# Reading a Charged Strand Surface: Seventeen Substitutions in an Antibody Fv

The target here is a minor capsid protein from Bacteria, possibly a single domain of it. The site is awkward: strands carrying acidic and basic side chains close together, a little exposed greasy surface, and a loop where much of what is on offer is backbone. A binder has to match charges without placing like beside like, and fill the greasy spots without crowding the rest.

The binder is an antibody Fv, a heavy and a light variable domain. The structures and the binding effects described here are all computed estimates, and only experiments could confirm them. Residues are numbered sequentially along each chain as shown.

Target sequence: MAKPMRRSLLIHTVEYLEYKGEDDSWGGSDNYAEPVKLERVRIEPKKTFVSNGNGDSVVMQTLLFHDAVHSTPITFKEKSKVIFNGKEMTVSKVSDFYDRSRLHHVEVALV

Starting design: VH: QVQLQQSGAELVKPGASVKLSCKASGYTFTVSLMNWVRQRPEQGLEWIGWINPYNGDTQYNEKFKGKATLTTDTSSSTAYMQLSRLTSEDSAVYFCARYEGTPAFDYWGQGTLVTVSA VL: DIVMTQSPATLSVTPGDRVSLSCRASQSIRYLLHWYQQKSHESPRLLIKYRKTLESGIPSRFSGSGSGSDFTLSINSVEPEDVGVYYCQNSINQRSTFGAGTKLELK

Computed backbone of the complex, before any changes:
Amino acid sequence: MAKPMRRSLLIHTVEYLEYKGEDDSWGGSDNYAEPVKLERVRIEPKKTFVSNGNGDSVVMQTLLFHDAVHSTPITFKEKSKVIFNGKEMTVSKVSDFYDRSRLHHVEVALV
Amino acid sequence: QVQLQQSGAELVKPGASVKLSCKASGYTFTVSLMNWVRQRPEQGLEWIGWINPYNGDTQYNEKFKGKATLTTDTSSSTAYMQLSRLTSEDSAVYFCARYEGTPAFDYWGQGTLVTVSA
Amino acid sequence: DIVMTQSPATLSVTPGDRVSLSCRASQSIRYLLHWYQQKSHESPRLLIKYRKTLESGIPSRFSGSGSGSDFTLSINSVEPEDVGVYYCQNSINQRSTFGAGTKLELK
Repeated sequence: MAKPMRRSLLIHTVEYLEYKGEDDSWGGSDNYAEPVKLERVRIEPKKTFVSNGNGDSVVMQTLLFHDAVHSTPITFKEKSKVIFNGKEMTVSKVSDFYDRSRLHHVEVALV
Repeated sequence: QVQLQQSGAELVKPGASVKLSCKASGYTFTVSLMNWVRQRPEQGLEWIGWINPYNGDTQYNEKFKGKATLTTDTSSSTAYMQLSRLTSEDSAVYFCARYEGTPAFDYWGQGTLVTVSA
Repeated sequence: DIVMTQSPATLSVTPGDRVSLSCRASQSIRYLLHWYQQKSHESPRLLIKYRKTLESGIPSRFSGSGSGSDFTLSINSVEPEDVGVYYCQNSINQRSTFGAGTKLELK
């Protein structure tokens, strides 16, 4: 049985703006819910290799780690915004990681 | 409780340098950017720049490049701003201010008055 | 560079008045607009973040609206303690630019 991520690793606070849907090309703020603060998350850069059959490339992306026990409860949605230290990033992928049948943590790819 | 305690007033001569400090408490110093803002007498607010205490990265308003140099000491949770080649135009109150997550300054220091006089 | 233009420069009011302060950006800053109050001899205080989200502890008579390049701070019933200078700030690209401020004073 995997333990929750240690709180000592979950040192970051971000702002999260949930994507509400398409339909308003004239105002960005109209497409997003009010900002909510997510406490006790972890922001890390990560190198990822991408292969297209002809060669590899290194992609630098930011990962947000959210622990199911310790982090501010939230359900992540693709296209949502995450602001960290004033840098606005977009949720590109949400990956849920389970310990047997229970959610253990979520990894959120940010671009 | 978050507090930003700034150093005391400075009276300096033209051409000199001064180093201002901003001691942070009540939060983890390295997770937030520390910003500096100038306010000249009876004028508005001017953003000078920020420093990331985690890695030392900085960003400056172009107006202050060469004038201001931002540093930190993480062991004392203190941010510093050195102002060089002072002139009377640099006489002002200087604030430190932080943000975490939100790019808005939720906590400000009390300000440091710098007076440059011959 | 994004220029923030605030109007009016000075607003003289009577307690109980409803007032509106304008902030205009030279290009779109979407929702990245914040409002501050500075009373005489004090540090600025954050009032509103993201054009309309009231900061904790700020009275509900304050509100914000707008998006893109046009923003408004409203006080629905001015009180004597609201005297001071109000600044808008854009935060696009991790930079900050303040408007010149609107001074709110009592008649």

On the target, E15, K37, E39, K81, K87 and E88 supply the charge, I83 is a key greasy contact, and N85 and G86 form the loop. In the starting model, the heavy chain's third CDR loop lies across E15, I83 and G86, while the light chain reaches E34, P35 and E88. That design is the first baseline. Each variant is compared with the current baseline and replaces it only if predicted to bind better.

## Light chain, R to E at position 30

This variant swaps R for E in the first light-chain CDR. The predicted consequence is much weaker binding, so the baseline stays. R30 forms a salt bridge with the target's E88. The substitution reverses the charge, and the model offers no reliable placement for the new side chain. A likely reason is that a second acid facing E88 replaces attraction with repulsion.

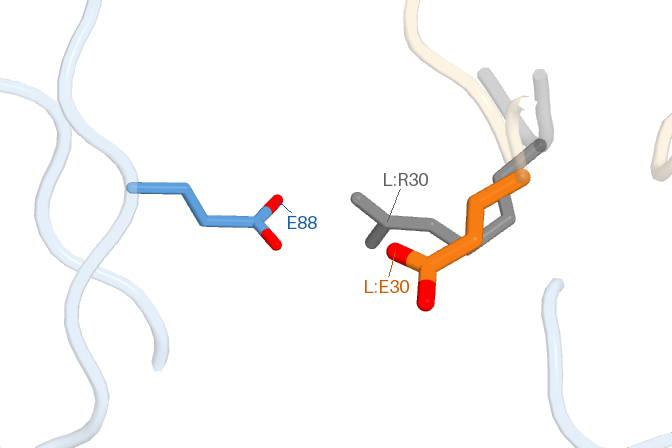
Light-chain R30 (gray) and its replacement E (orange), with target residue E88 in blue. These views use one predicted model apiece and draw its polar contacts as dashes; the text follows the consensus of the predictions, so the two can differ.

## Light chain, L to F at position 32

Two residues along the same loop, L becomes F. The modelled effect on target engagement is an improvement over the baseline, and F32 is carried forward. L32 only grazes the target's I83, whereas F32 lies against both I83 and E88. The larger aromatic ring probably covers more of the greasy surface. The heavy chain shifts too: G101 gains a backbone-to-backbone hydrogen bond with G86, while P103 loses its contact with I83.

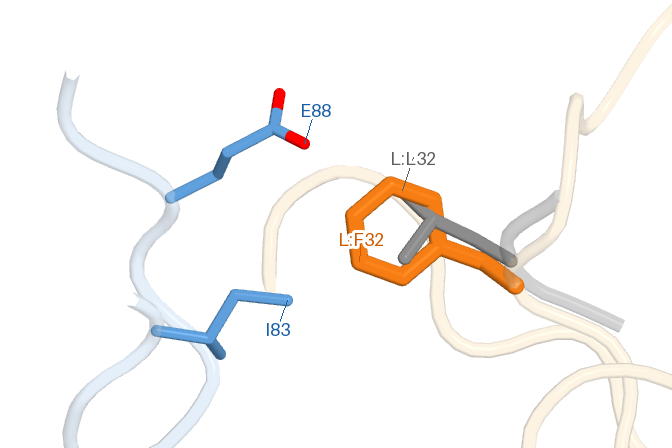
Light-chain L32 and its replacement F, beside target residues I83 and E88.

## Heavy chain, P to S at position 103

P103 sits in the third heavy-chain CDR, against the target's G86. Replacing it with S is expected to strengthen the complex, and S103 joins the baseline. The contacts don't readily explain why. S103 touches G86 only lightly, T102 gives up its hydrogen bond to E15, and F32 moves off I83. The backbone hydrogen bond to G86 now comes from T102 instead of G101.

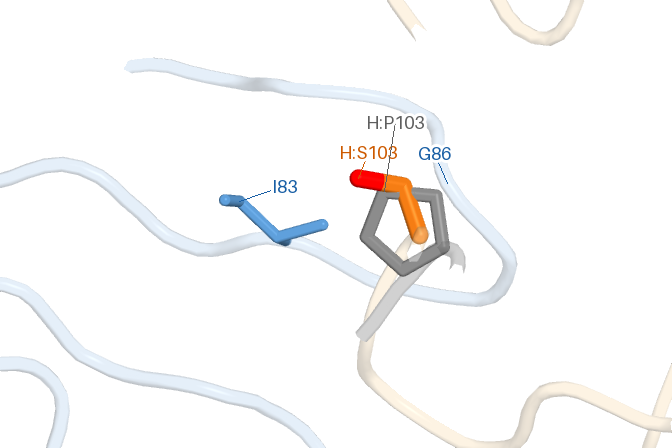
Heavy-chain P103 and its replacement S, near target residues I83 and G86.

## Heavy chain, Y to N at position 99

Also in the third heavy-chain CDR, Y99 rests its ring on the target's N85. The predicted consequence of changing it to N is essentially preserved binding, so the baseline is kept. N99 makes only light contact with N85 and G86, and V31 loses its backbone hydrogen bond to N85. The ring's contact seems to contribute little that the rest of the interface cannot cover.

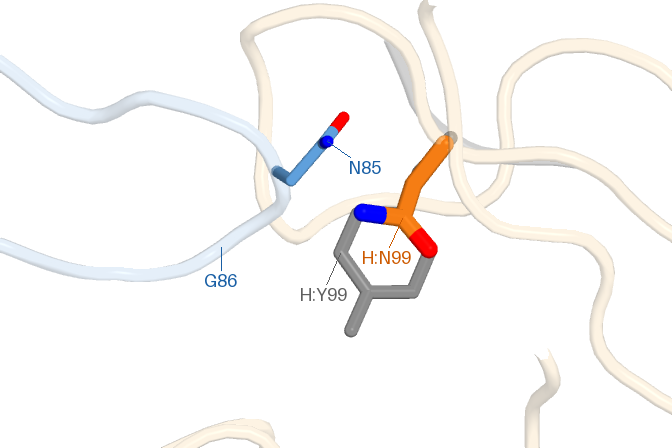
Heavy-chain Y99 and its replacement N, with target residues N85 and G86.

## Heavy chain, T to I at position 102

T102 lies near the middle of the same loop, touching the target's E15 and sharing a backbone hydrogen bond with G86. With I in its place, modelled target engagement is reduced relative to the baseline, which remains unchanged. I102 still contacts E15, but the bond to G86 is gone. A greasy, bulkier side chain beside an acid is a plausible handicap.

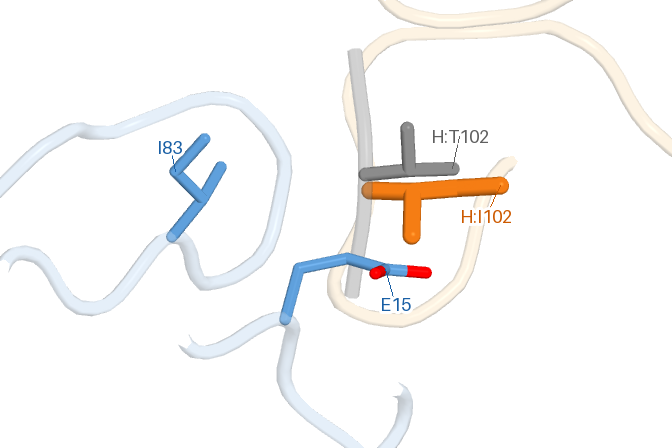
Heavy-chain T102 and its replacement I, with target residues E15 and I83.

## Heavy chain, L to S at position 33

L33, in the first heavy-chain CDR, packs against the target's N85. Substituting S is expected to leave the complex about as strong as before, and the baseline stands. S33 trades greasy contact for hydrogen bonds to N85 from both its backbone and its side chain. T102 and light-chain Y50 each pick up a hydrogen bond to E15, while V31 loses its own to N85. Polar contacts probably make up for the lost packing.

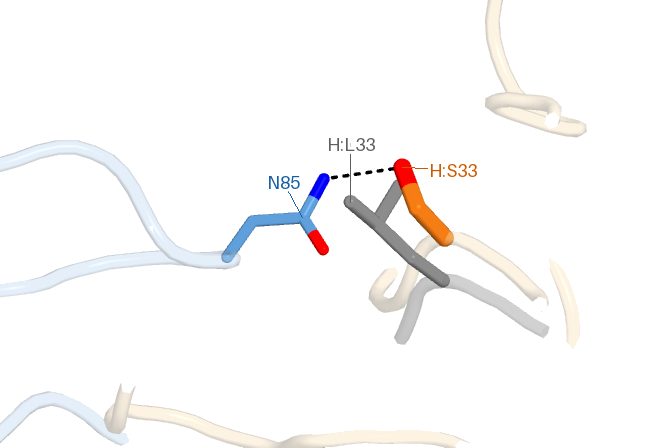
Heavy-chain L33 and its replacement S, facing target residue N85.

## Light chain, T to I at position 53

T53 belongs to the second light-chain CDR and lightly touches the target's E34 and P35. The predicted consequence of placing I here is binding much like the baseline's, so T53 stays. I53 settles more fully on P35, and F32 regains its contact with I83. Any benefit from these greasy contacts appears too small to change the prediction.

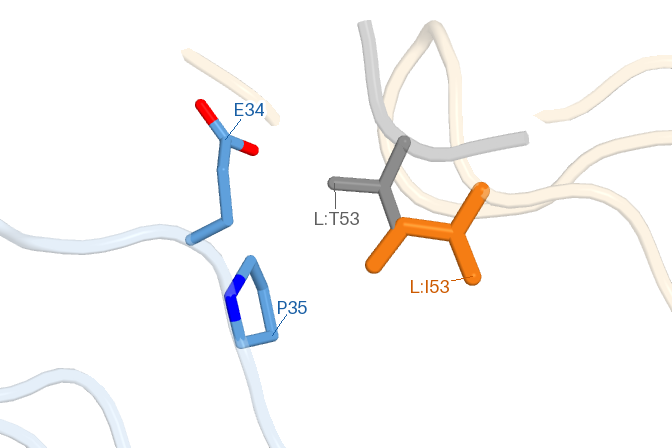
Light-chain T53 and its replacement I, with target residues E34 and P35.

## Light chain, Y to T at position 50

Y50, from the same CDR, spreads over the target's P35 and I83. Cutting it down to T leaves modelled target engagement comparable to the baseline, which is retained. T50 merely brushes P35, but light-chain Y31 now reaches I83, perhaps offsetting the loss. In the heavy chain, G101 takes over the backbone hydrogen bond to G86 from T102, and E100 ends up near E15, an unfavorable pairing of like charges.

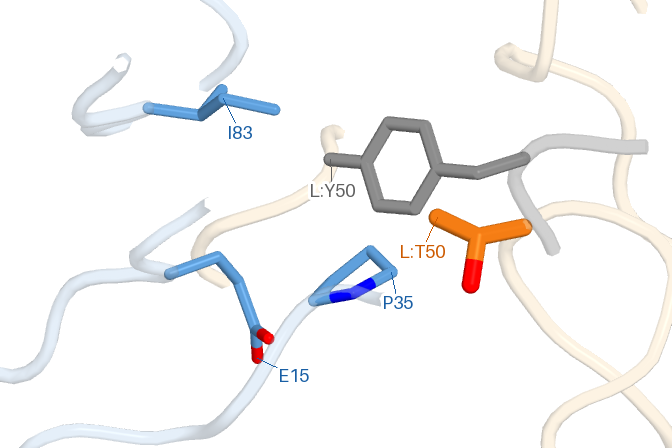
Light-chain Y50 and its replacement T, with target residues E15, P35 and I83.

## Heavy chain, T to R at position 102

Position 102 is tested again, now with a long, positively charged side chain. T to R is expected to weaken the complex, and T102 remains in the baseline. On paper R102 does well: it forms a salt bridge with the target's E15, touches T13, V14 and K37, and keeps the backbone bond to G86. But it also brings positive charge close to K37. That repulsion, or simply the side chain's size, may outweigh the new attraction.

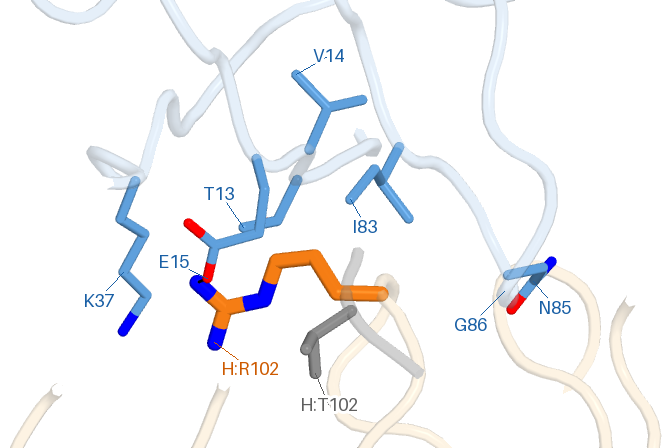
Heavy-chain T102 and its replacement R, among target residues T13, V14, E15, K37, I83, N85 and G86.

## Heavy chain, T to G at position 102

This variant removes the side chain at position 102 altogether. The predicted consequence of T to G is stronger binding, and G102 enters the baseline. The contact with the target's E15 disappears, the backbone hydrogen bond to G86 remains, and F32 again packs on I83. Together with the I and R results, this suggests that a side chain here costs more than it returns.

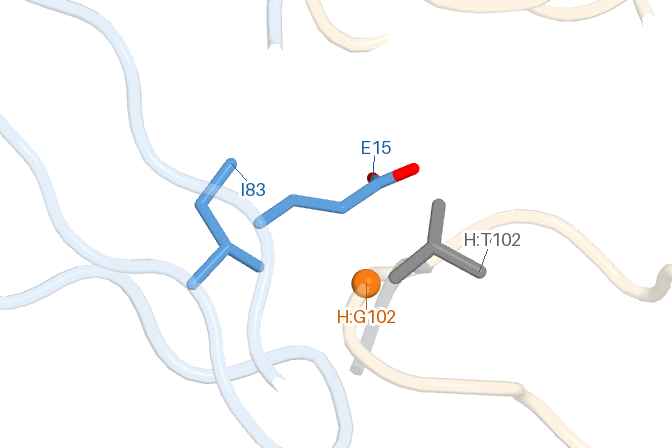
Heavy-chain T102 and its replacement G, with target residues E15 and I83.

## Heavy chain, G to Q at position 101

G101, next door, shares a backbone hydrogen bond with the target's E15 in the new baseline. Substituting Q sharply reduces modelled target engagement, so G101 stays. Q101 lies against T13 and K37, but the bond to E15 is lost, as is the salt bridge between heavy-chain E100 and K37. Light-chain T53 also comes away from P35. The likely problem is the bulk of a side chain where there was none.

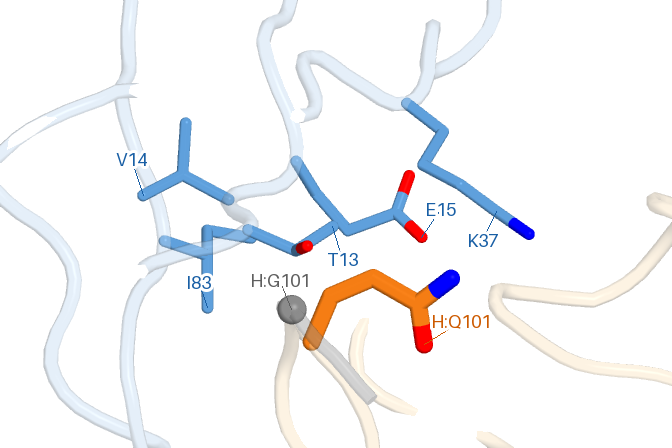
Heavy-chain G101 and its replacement Q, among target residues T13, V14, E15, K37 and I83.

## Light chain, T to K at position 53

In the current baseline, T53 hydrogen-bonds to the target's E34 and packs on P35. Changing T to K is expected to leave binding about the same, and the baseline does not move. K53 swaps those contacts for a hydrogen bond to the backbone of P35, with no salt bridge to E34. G101 also loses its backbone bond to E15, so that loss alone need not be damaging.

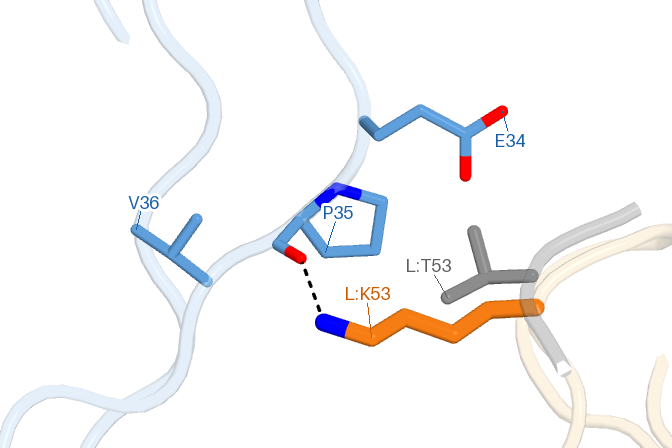
Light-chain T53 and its replacement K, with target residues E34, P35 and V36.

## Light chain, T to R at position 53

The other common basic side chain gets its turn at the same position. The predicted consequence of T to R is again near-unchanged binding, and T53 is kept. R53 forms a salt bridge with the target's E15 and a hydrogen bond to the backbone of P35, while neighboring R51 pairs with E34. In exchange, light-chain K49 loses its salt bridge with E15. One positive partner largely replaces another, which may be why little changes.

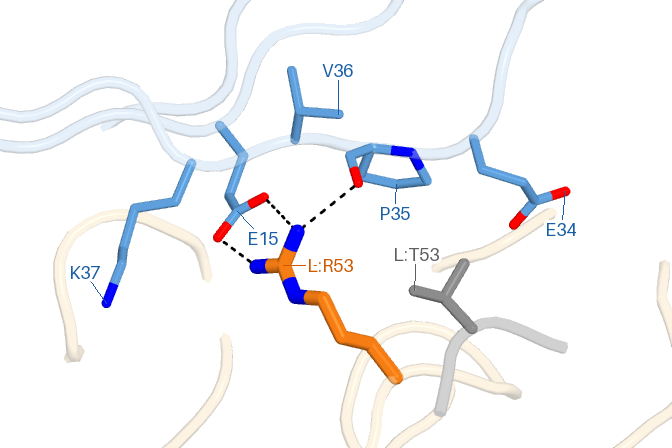
Light-chain T53 and its replacement R, among target residues E15, E34, P35, V36 and K37.

## Heavy chain, S to H at position 32

S32, in the first heavy-chain CDR, sits at the margin of the interface, just reaching the target's N85. With H there, modelled target engagement is comparable to the baseline, which carries on unaltered. H32 makes the same light contact. Elsewhere, E100 shifts from near E39 to near E15, and G101 again loses its backbone bond to E15. A residue this peripheral probably has little influence.

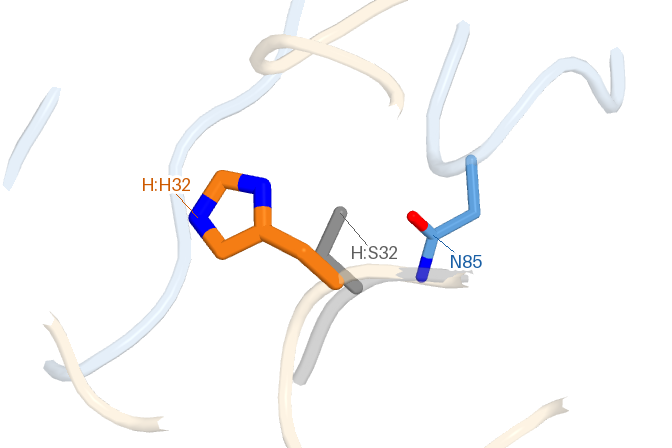
Heavy-chain S32 and its replacement H, near target residue N85.

## Heavy chain, G to L at position 102

Here a greasy side chain goes onto the glycine now in the baseline. G to L is expected to weaken the complex severely, so G102 holds its place. L102 packs on the target's E15 and even keeps the backbone bond to G86, but T53 loses P35. Since that bond survives, the bulk of the greasy side chain is the likelier culprit.

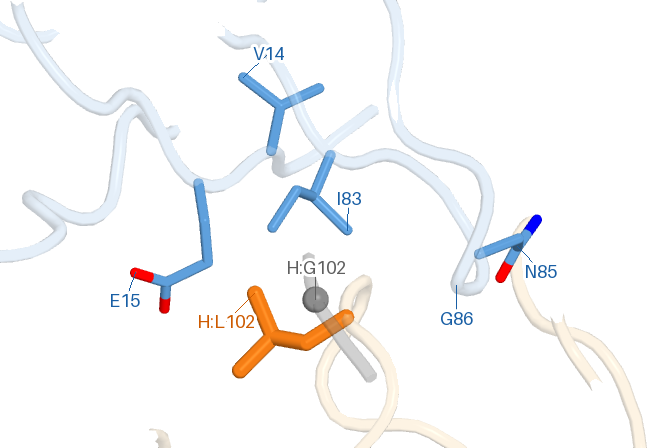
Heavy-chain G102 and its replacement L, among target residues V14, E15, I83, N85 and G86.

## Heavy chain, S to E at position 103

S103 is small and uncharged, touching the target's I83 and G86 lightly. The predicted consequence of replacing it with E is far weaker binding, and the baseline keeps S103. The model gives no dependable position for E103, so its contacts can't be read. A larger, charged side chain next to greasy I83 is a reasonable suspect, though size and charge can't be separated here.

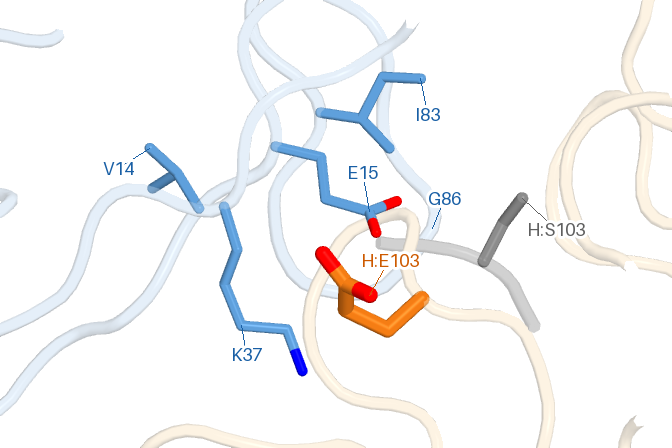
Heavy-chain S103 and its replacement E, laid onto the earlier design's pose, with target residues V14, E15, K37, I83 and G86.

## Heavy chain, G to K at position 101

The last variant returns to G101 with a basic side chain. Modelled target engagement falls far below the baseline, and G101 stays. K101 lies against the target's E15 and K37, yet no salt bridge with E15 appears, and the backbone bond to E15 is lost. Because neutral Q fares just as poorly in kind, added bulk explains the pair better than charge does.

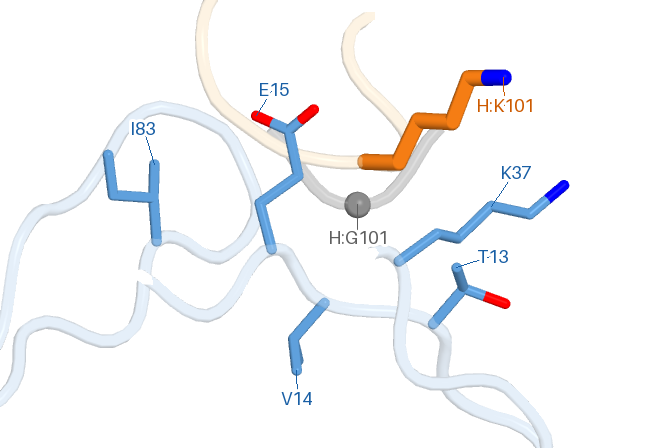
Heavy-chain G101 and its replacement K, among target residues T13, V14, E15, K37 and I83.

## The final design

The overall best design is the baseline set by T to G at heavy position 102. It also carries L to F at light position 32 and P to S at heavy position 103, and it is predicted to bind far better than the starting design.

Final design: VH: QVQLQQSGAELVKPGASVKLSCKASGYTFTVSLMNWVRQRPEQGLEWIGWINPYNGDTQYNEKFKGKATLTTDTSSSTAYMQLSRLTSEDSAVYFCARYEGGSAFDYWGQGTLVTVSA VL: DIVMTQSPATLSVTPGDRVSLSCRASQSIRYFLHWYQQKSHESPRLLIKYRKTLESGIPSRFSGSGSGSDFTLSINSVEPEDVGVYYCQNSINQRSTFGAGTKLELK

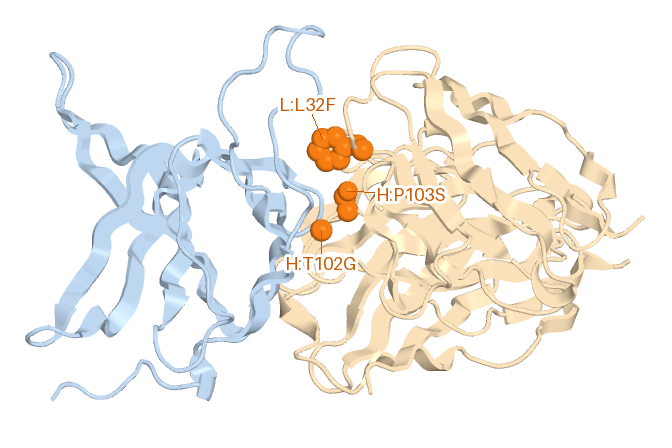
The whole final complex, with the target in pale blue, the binder in pale orange and the side chains that differ from the start as orange spheres.

## What this target wants from a binder

The predictions favor a slim heavy-chain loop over E15 and G86. Positions 101 and 102 do best as glycine: every side chain tried at 101 is costly, and at 102 T trails G, with I, R and L no better. New contacts with E15, even a salt bridge, don't rescue them. At 103, small, uncharged S is preferred to P and strongly preferred to E.

On the light chain, the predictions favor an aromatic ring at 32, against I83 and E88, and positive charge at 30, facing E88. Only E was tried in place of R30, so other side chains there remain open.

Other positions look forgiving. Heavy 32, 33 and 99 and light 50 and 53 accept the changes tried with little predicted effect, which makes them better places for variation than for large gains. Light-chain Y31 and Q94, which engage E88 and the N85 loop, were never varied, so their importance is unknown.

What to avoid, then, is bulk at the two glycines, and acid at heavy 103 or facing E88. A longer list of contacts is no guarantee of a better predicted binder.